# Design review: a nanobody against a Clp ATPase C-terminal domain

The starting design is a nanobody that sits across a helix and neighboring loops of a Clp ATPase C-terminal domain-containing protein. All structures and outcomes here come from model predictions, and none has been measured.

Target sequence: MDKVARAFRPEFLNRIDETIIFNPLGREELKEIANLMLNELEERLKQKDIVLDVSDDAVNVLCSEGYDPANGARPLKRAIERLIAEPLGEMILEGEIKQGDRVSVDADDKNLITFRNNGFVRKKCS

Starting nanobody: QVQLQESGGGLVQAGGSLRLSCAASGNSIADDIMGWYRQAPGKEREFVAAILENGQTLYADSVKGRFTISRDNAKNTVYLQMNSLKPEDTAVYYCASILDNYWGQGTQVTVSS

Here is the predicted structure of the unmutated complex.
């Protein structure tokens, strides 16, 4: 059996028959990773002149949906795509969100992700 | 499956610099979020830096302004440039795929007073 742990240290390899899996992401590490992923989305939307605010409650829901301590942060990435990025993209294409808008992402009392368009906050030009 | 191999660690005087490399093989890292973590003796592993697929970066407060993470997707490699090193930076440094929870073997960095 070819294991990464077996290349780790000779003396430990004599005692390890199973692949050593990276320690599960703790709650704080998972939230840090979630914030990294959300910052990427926020920056993309800022380039389109859209401000996105994601509440801590929403981040907690995303972490709960994407928690899989054995498999890294890919389930979290998929949760952000499914619960945040895809709905926002649809709202933009349909005209519910426009250039200059500020959008809040929150979680309701049933831990469902919600969106609120707070409208324009930019200065008038025309 | 991504396989990660770190290099570039060693012994350096405080105030010095090192550049760590993480060569990935198996799969492309171009669509991955890559990171560096470190673990000092008797301490838990801590986040150091991450680089997203679009090139945006995040840093732990303890290293911000001194360390720079970068990637070269053509070489399937991630780098950590470490400047103004301090004795508290002494640790084993690990490269990781943040998306798929895959880790290199680590490289020792020792910063002497």
């Amino acid at each position: 059996m070819d294991k990464v742990a077996r290349a780790f240290r000779p003396e430990f390899l004599n005692r390890i028959d199973e692949t050593i899996i990276f320690n599960p992401l703790g709650r704080e590490e998972l939230k840090e990773i979630a914030n990294l992923m959300l910052n990427e989305l926020e920056e993309r939307l800022k380039q389109k002149d859209i401000v996105l605010d994601v509440s801590d409650d929403a981040v907690n829901v995303l972490c709960s949906e994407g928690y899989d301590p054995a498999n890294g942060a890919r389930p979290l990435k998929r949760a952000i795509e499914r619960l945040i990025a895809e709905p926002l993209g649809e709202m933009i294409l349909e005209g519910e969100i426009k250039q200059g808008d500020r959008v809040s992402v929150d979680a309701d009392d049933k831990n469902l992700i919600t969106f609120r368009n707070n409208g324009f906050v930019r200065k008038k030009c025309s | 499956q991504v396989q990660l191999q770190e290099s570039g660690g060693g012994l350096v005087q405080a105030g010095g610099s090192l550049r760590l490399s993480c060569a990935a093989s198996g799969n492309s890292i171009a669509d991955d979020i890559m990171g560096w973590y470190r673990q000092a003796p008797g301490k838990e592993r801590e986040f150091v830096a991450a680089i997203l697929e679009n090139g945006q970066t995040l840093y732990a407060d303890s290293v911000k302004g001194r360390f720079t993470i970068s990637r070269d997707n053509a070489k399937n490699t991630v780098y950590l440039q470490m400047n103004s090193l301090k004795p508290e930076d002494t640790a084993v440094y690990y490269c990781a795929s943040i998306l798929d929870n895959y880790w290199g073997q680590g490289t020792q960095v020792t910063v002497s007073s």

Numbering is sequential along each chain and follows no antibody scheme. Residues belong to the nanobody unless marked as the target's.

CDR2 lies along the helix, where L52 and L58 rest on target L36 and Q56 hydrogen-bonds to target N39. E53 forms a salt bridge with target K77 but also sits near the like charge of target E40.

In CDR3, I98 packs against target I33, and the backbones of I98 and L99 hydrogen-bond to the target backbone at A73 and R74. The L99 side chain lies against target A73, R74 and K77, D100 pairs with target R74, and N101 meets target G72. Framework residues R45 and W103 cover target F22.

Each candidate is built from, and compared with, the best design so far, called the incumbent.

## CDR2 and the middle of CDR3

Q56S, in CDR2, is predicted to be beneficial. The glutamine's hydrogen bond to target N39 disappears, and the serine only grazes target L36. In the framework, Y37 gains packing and a hydrogen bond at target P24 and F47 reaches target E29, while I98 loses its packing on target I33. The benefit may come from how the whole nanobody settles, since the serine itself adds little contact. This candidate becomes the incumbent.

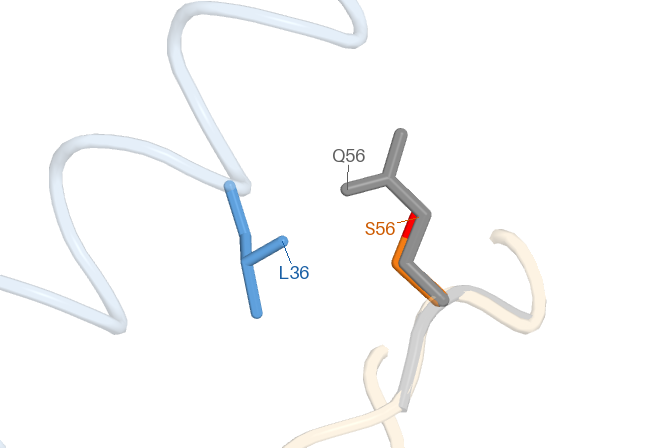
Q56S beside target L36, with the old binder laid onto the new pose; in close-ups the old side chain is gray, the new one orange and target residues blue. The close-ups each come from a single predicted structure, whose polar contacts are dashed; a bond that most other predictions lack is treated as absent in the text.

With D100W in CDR3, predicted affinity is lower. The salt bridge to target R74 gives way to tryptophan packing, and L99 loses its backbone-to-backbone hydrogen bond with that arginine. On this incumbent, the ring apparently does not repay those losses, and D100 stays.

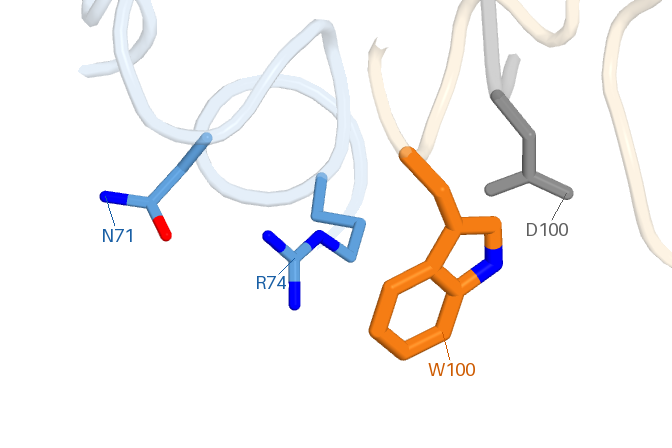
D100W with target N71 and R74.

Together, the CDR2 substitutions L52H, N54A and T57V are computed to be favorable. Where L52 lay on target L36 and M37, the histidine spans target L36 and E40, plausibly suiting a spot where nonpolar and acidic surfaces meet. A54 still rests on target E40, and V57 still only brushes target L36.

The pose shifts: CDR1 residue I33 finds target M37, Y37 moves from target P24 to target L25 and E29, and F47 leaves target E29. No single substitution can take the credit, and all three carry forward in the new incumbent.

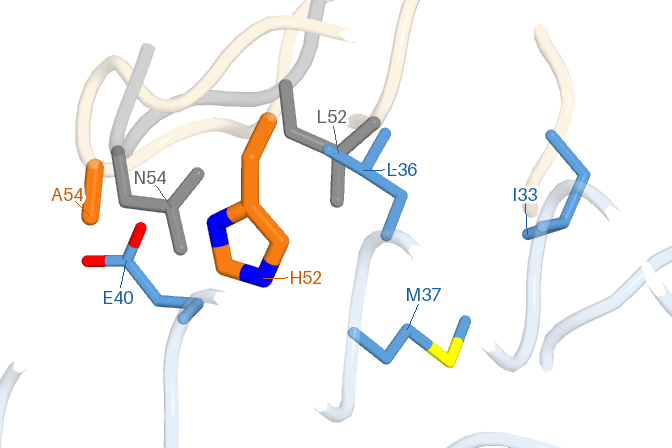
L52H and N54A with target I33, L36, M37 and E40.

## The edges of the three loops

N101Y, in CDR3, is predicted to be strongly damaging. The asparagine lightly skims target F22 through L25, P69 and G72, whereas the tyrosine presses on target P24 and A70 through G72. The nanobody shifts, and R45 loses its hydrogen bond to the target P24 backbone and its salt bridge with target E29. The ring probably demands more room than these loops offer, so N101 stays.

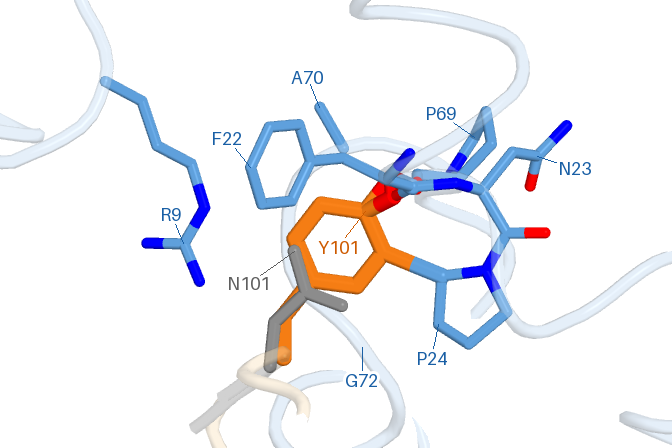
N101Y with target R9, F22, N23, P24, P69, A70 and G72, the old binder laid onto the new pose.

The CDR1 substitution D32G gives much lower predicted affinity and is dropped. Neither residue holds a steady contact with the target, so direct contacts do not explain it. Elsewhere, E53 loses its salt bridge to target K77 and Y37 leaves target L25, although I33 gains target L36 and the S56 backbone bonds to target E40. Glycine may loosen a loop that helps position its neighbors.

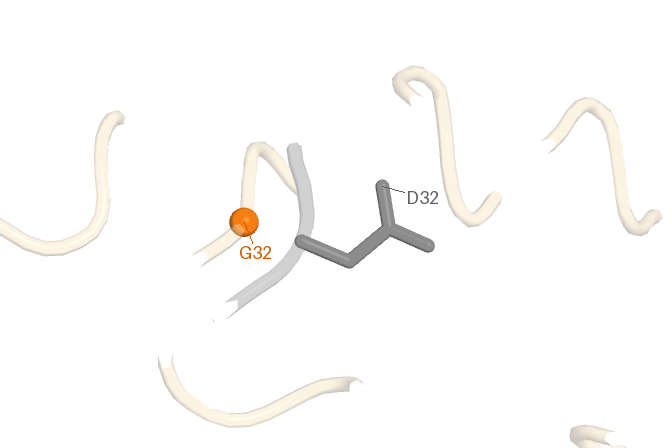
D32G, with no target residue close enough to be drawn.

S56E is predicted to be neutral. In the incumbent, S56 hydrogen-bonds to target E40; glutamate packs against that residue instead and approaches the like charge of target E43. Added packing may offset the poorer electrostatics, and the serine remains.

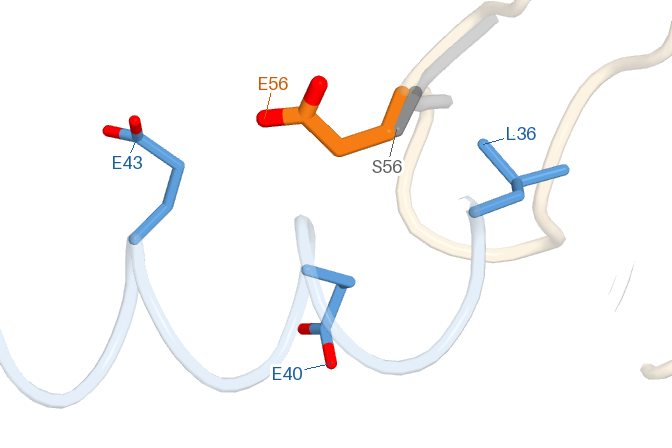
S56E with target L36, E40 and E43.

## Nonpolar contacts along the helix

Combining I33S, L58F and I98V, one in each CDR, is computed to be highly unfavorable. No reliable pose emerges, so there are no new contacts to read. The incumbent uses I33 against target M37, L58 against target E32 and L36, and I98 against target I33. Reshaping so much of this packing at once may unseat the nanobody, and the set is discarded.

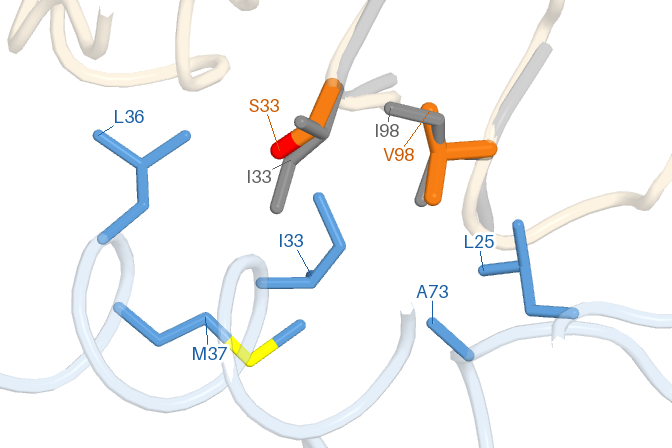
I98V and I33S with target L25, I33, L36, M37 and A73, the variant laid onto the earlier design's pose.

For I33R, S56N and D100G together, predicted affinity falls steeply. The model cannot place this candidate with confidence either. It puts a charge where I33 meets target M37, replaces the serine bonded to target E40 and removes the acid paired with target R74. Any of these could contribute, and none is kept.

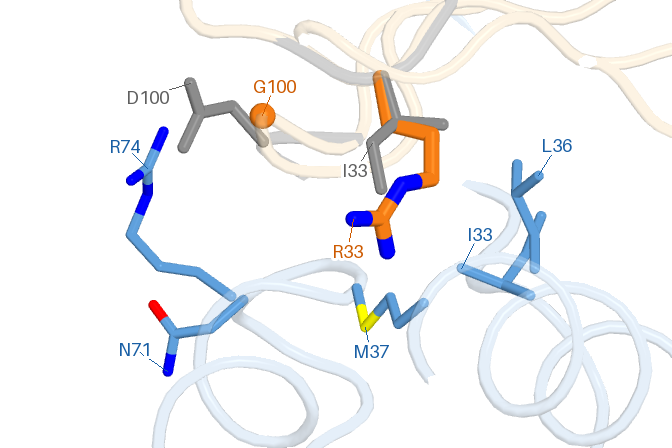
I33R and D100G with target I33, L36, M37, N71 and R74, the variant laid onto the earlier design's pose.

On its own, L58F is predicted to be strongly deleterious. Leucine touches both target E32 and L36, but phenylalanine keeps only target L36. Y37 also loses target E29, while D100 gains some packing on target R74. A rigid ring seems to fit this helix face poorly, which could account for part of the earlier result with I33S and I98V. L58 stays.

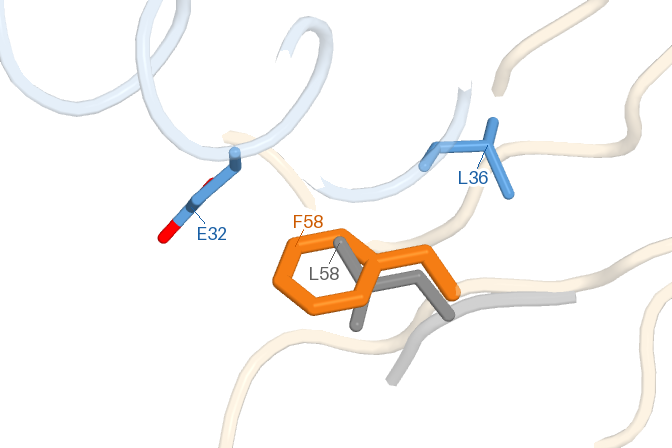
L58F with target E32 and L36.

## CDR3 and the target segment around R74

The CDR3 trio L99Q, D100S and N101R is predicted to be severely damaging. It yields no trustworthy pose and is set aside. The candidate makes the side chain lying on target A73, R74 and K77 polar, removes the salt bridge to target R74, and adds a long cation beside the target loops. The individual effects cannot be separated.

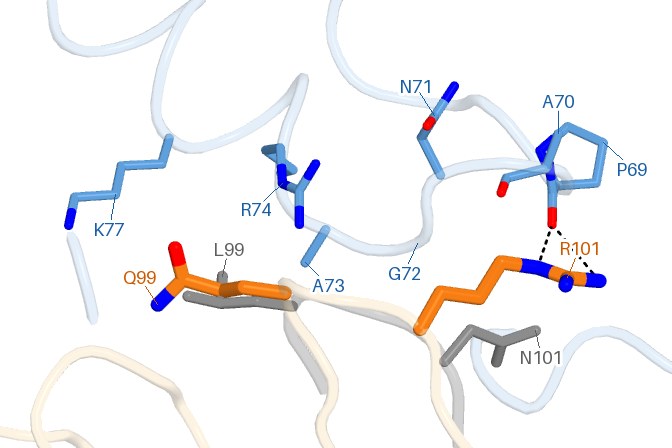
N101R and L99Q with target P69, A70, N71, G72, A73, R74 and K77.

L99M is computed to be very unfavorable. Methionine still packs against target A73, R74 and K77 and also reaches target M37. However, the backbone hydrogen bonds from this position to target A73 and R74 vanish, the pose moves, and E53 parts from target K77. Leucine's branched shape probably holds the backbone in register, and it is retained.

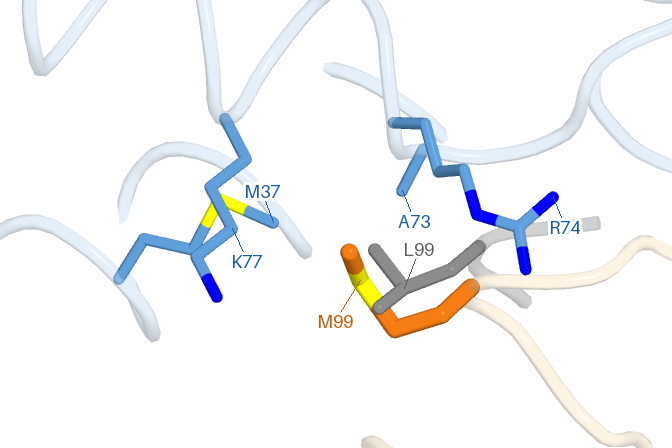
L99M with target M37, A73, R74 and K77.

Predicted affinity drops with D100T. Threonine gives up the salt bridge and makes only glancing contact with target R74. L99 stops packing on that arginine and Y37 leaves target L25, though W103 gains target N23. A small neutral side chain seems to offer little in exchange for the charge pair, so the incumbent stands.

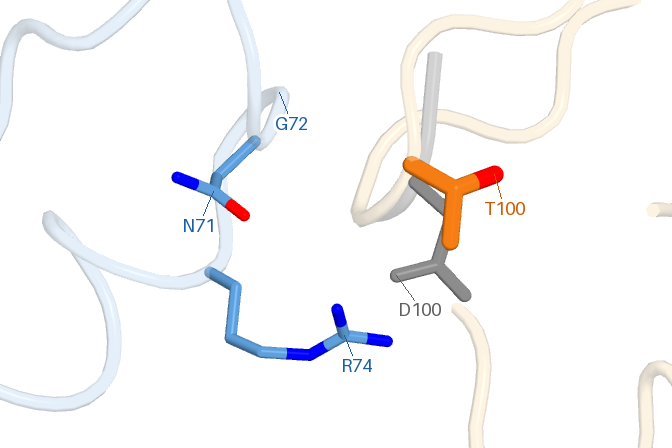
D100T with target N71, G72 and R74.

The candidate carrying I33L, L58V and N101L has far lower predicted affinity and is not adopted. L33 trades target M37 for target I33, V58 keeps target L36 but loses target E32, and L101 presses on target P24 and G72. As the pose shifts, Y37 leaves target L25, and R45 gains packing on target F22 but loses its bond to the target P24 backbone. That lost bond echoes N101Y, although the cause cannot be assigned to one substitution.

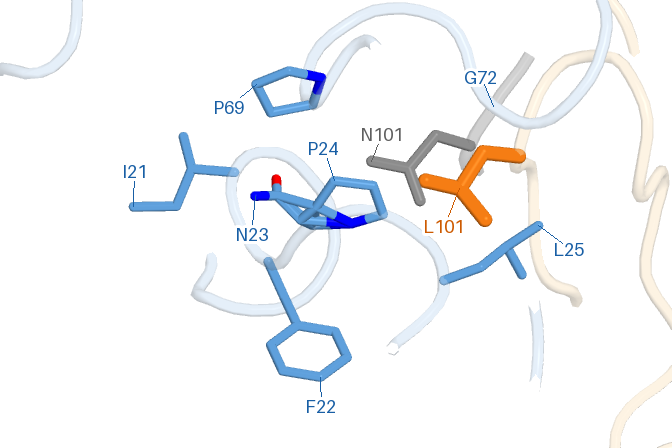
N101L with target I21, F22, N23, P24, L25, P69 and G72.

I98N is predicted to be tolerated, with no clear gain. Asparagine preserves both the packing on target I33 and the backbone hydrogen bond with target A73. N101 and W103 pick up target N23, and the nanobody's I33 meets the target's I33, while Y37 loses target L25 and L99 loses its bond to target A73. The backbone contact may matter more here than a nonpolar side chain. I98 remains in the incumbent.

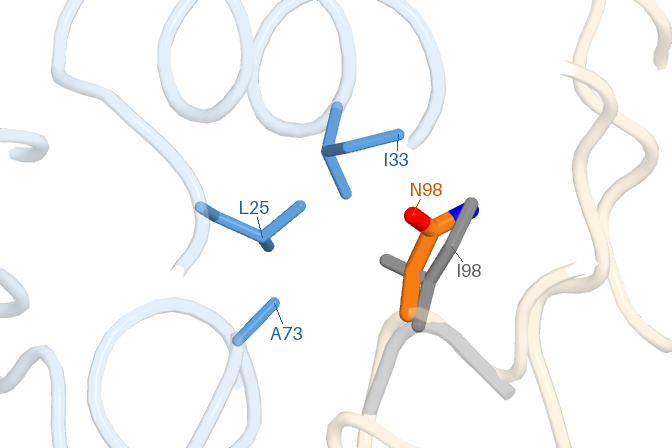
I98N with target L25, I33 and A73.

## Positions facing target E40 and R74

A54R leaves predicted affinity essentially unchanged. Arginine rests on target E40 as alanine does and extends to target R44, where added packing comes with a like charge. These effects may cancel, and A54 stays.

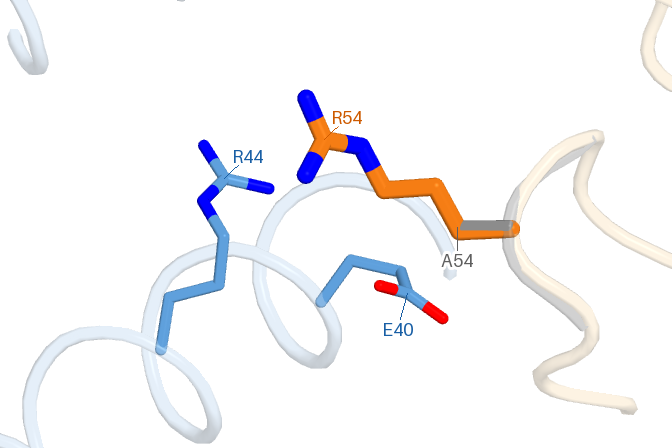
A54R with target E40 and R44, the old binder laid onto the new pose.

At the same position, A54D is predicted to be strongly deleterious. Packing on target E40 is replaced by a close approach between carboxylates. Repulsion is the likely cause, since both alanine and arginine are accommodated. The substitution is dropped.

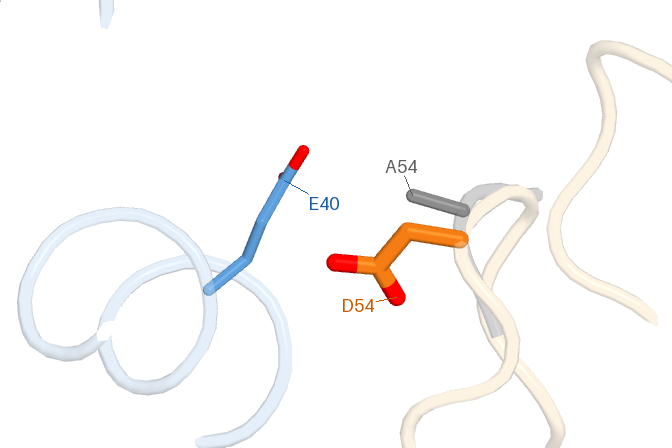
A54D with target E40.

D100W, now made on the incumbent that carries H52, A54 and V57, is predicted to be advantageous. As before, tryptophan packs on target R74 in place of the salt bridge, and L99 loses its bond to that residue's backbone. This time, the L99 backbone gains a different hydrogen bond to target R74. An indole can pack well along an arginine, and the pose that came with the CDR2 changes may let it do so at less cost. This candidate becomes the incumbent.

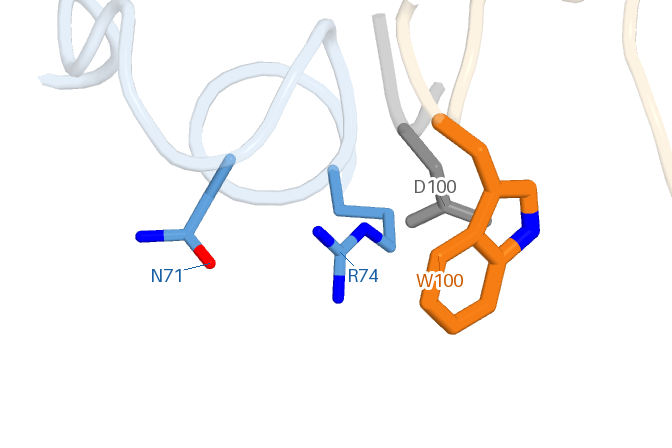
D100W with target N71 and R74.

## The resulting complex

The best design carries L52H, N54A, Q56S, T57V and D100W. Its predicted affinity is much higher than that of the starting design, and its interface is modelled with confidence.

Final nanobody: QVQLQESGGGLVQAGGSLRLSCAASGNSIADDIMGWYRQAPGKEREFVAAIHEAGSVLYADSVKGRFTISRDNAKNTVYLQMNSLKPEDTAVYYCASILWNYWGQGTQVTVSS

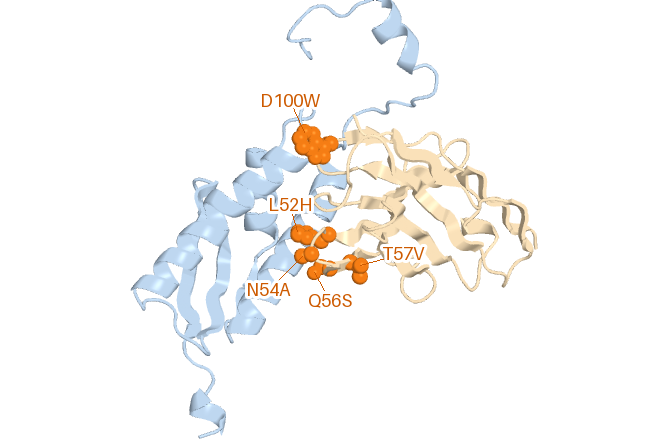
The whole final complex, with the target pale blue, the binder pale orange and side chains that differ from the start as orange spheres.

## What this target wants

Along the helix, the predictions favor close nonpolar packing from I33 on target M37 and L58 on target E32 and L36, with H52 spanning target L36, M37 and E40. Near target E40, they favor alanine at 54 and serine at 56, although arginine at 54 and glutamate at 56 do about as well. E53 supplies a salt bridge to target K77.

In CDR3, they favor backbone hydrogen bonds from positions 98 and 99 to target A73. Position 98 accepts isoleucine or asparagine, while position 99 prefers leucine even to methionine. Target R74 is best served by aspartate at 100 or, with the revised CDR2, by tryptophan. The framework completes the interface, with Y37 and W103 on target L25, W103 on target F22, F47 on target E32, R45 paired with target E29, and Q105 bonded to the target E18 backbone.

The predictions disfavor glycine at 32, aspartate at 54, phenylalanine at 58, threonine at 100 and tyrosine at 101. They also suggest watching for substitutions that add local packing while displacing polar contacts elsewhere, and revisiting a substitution once the pose has changed.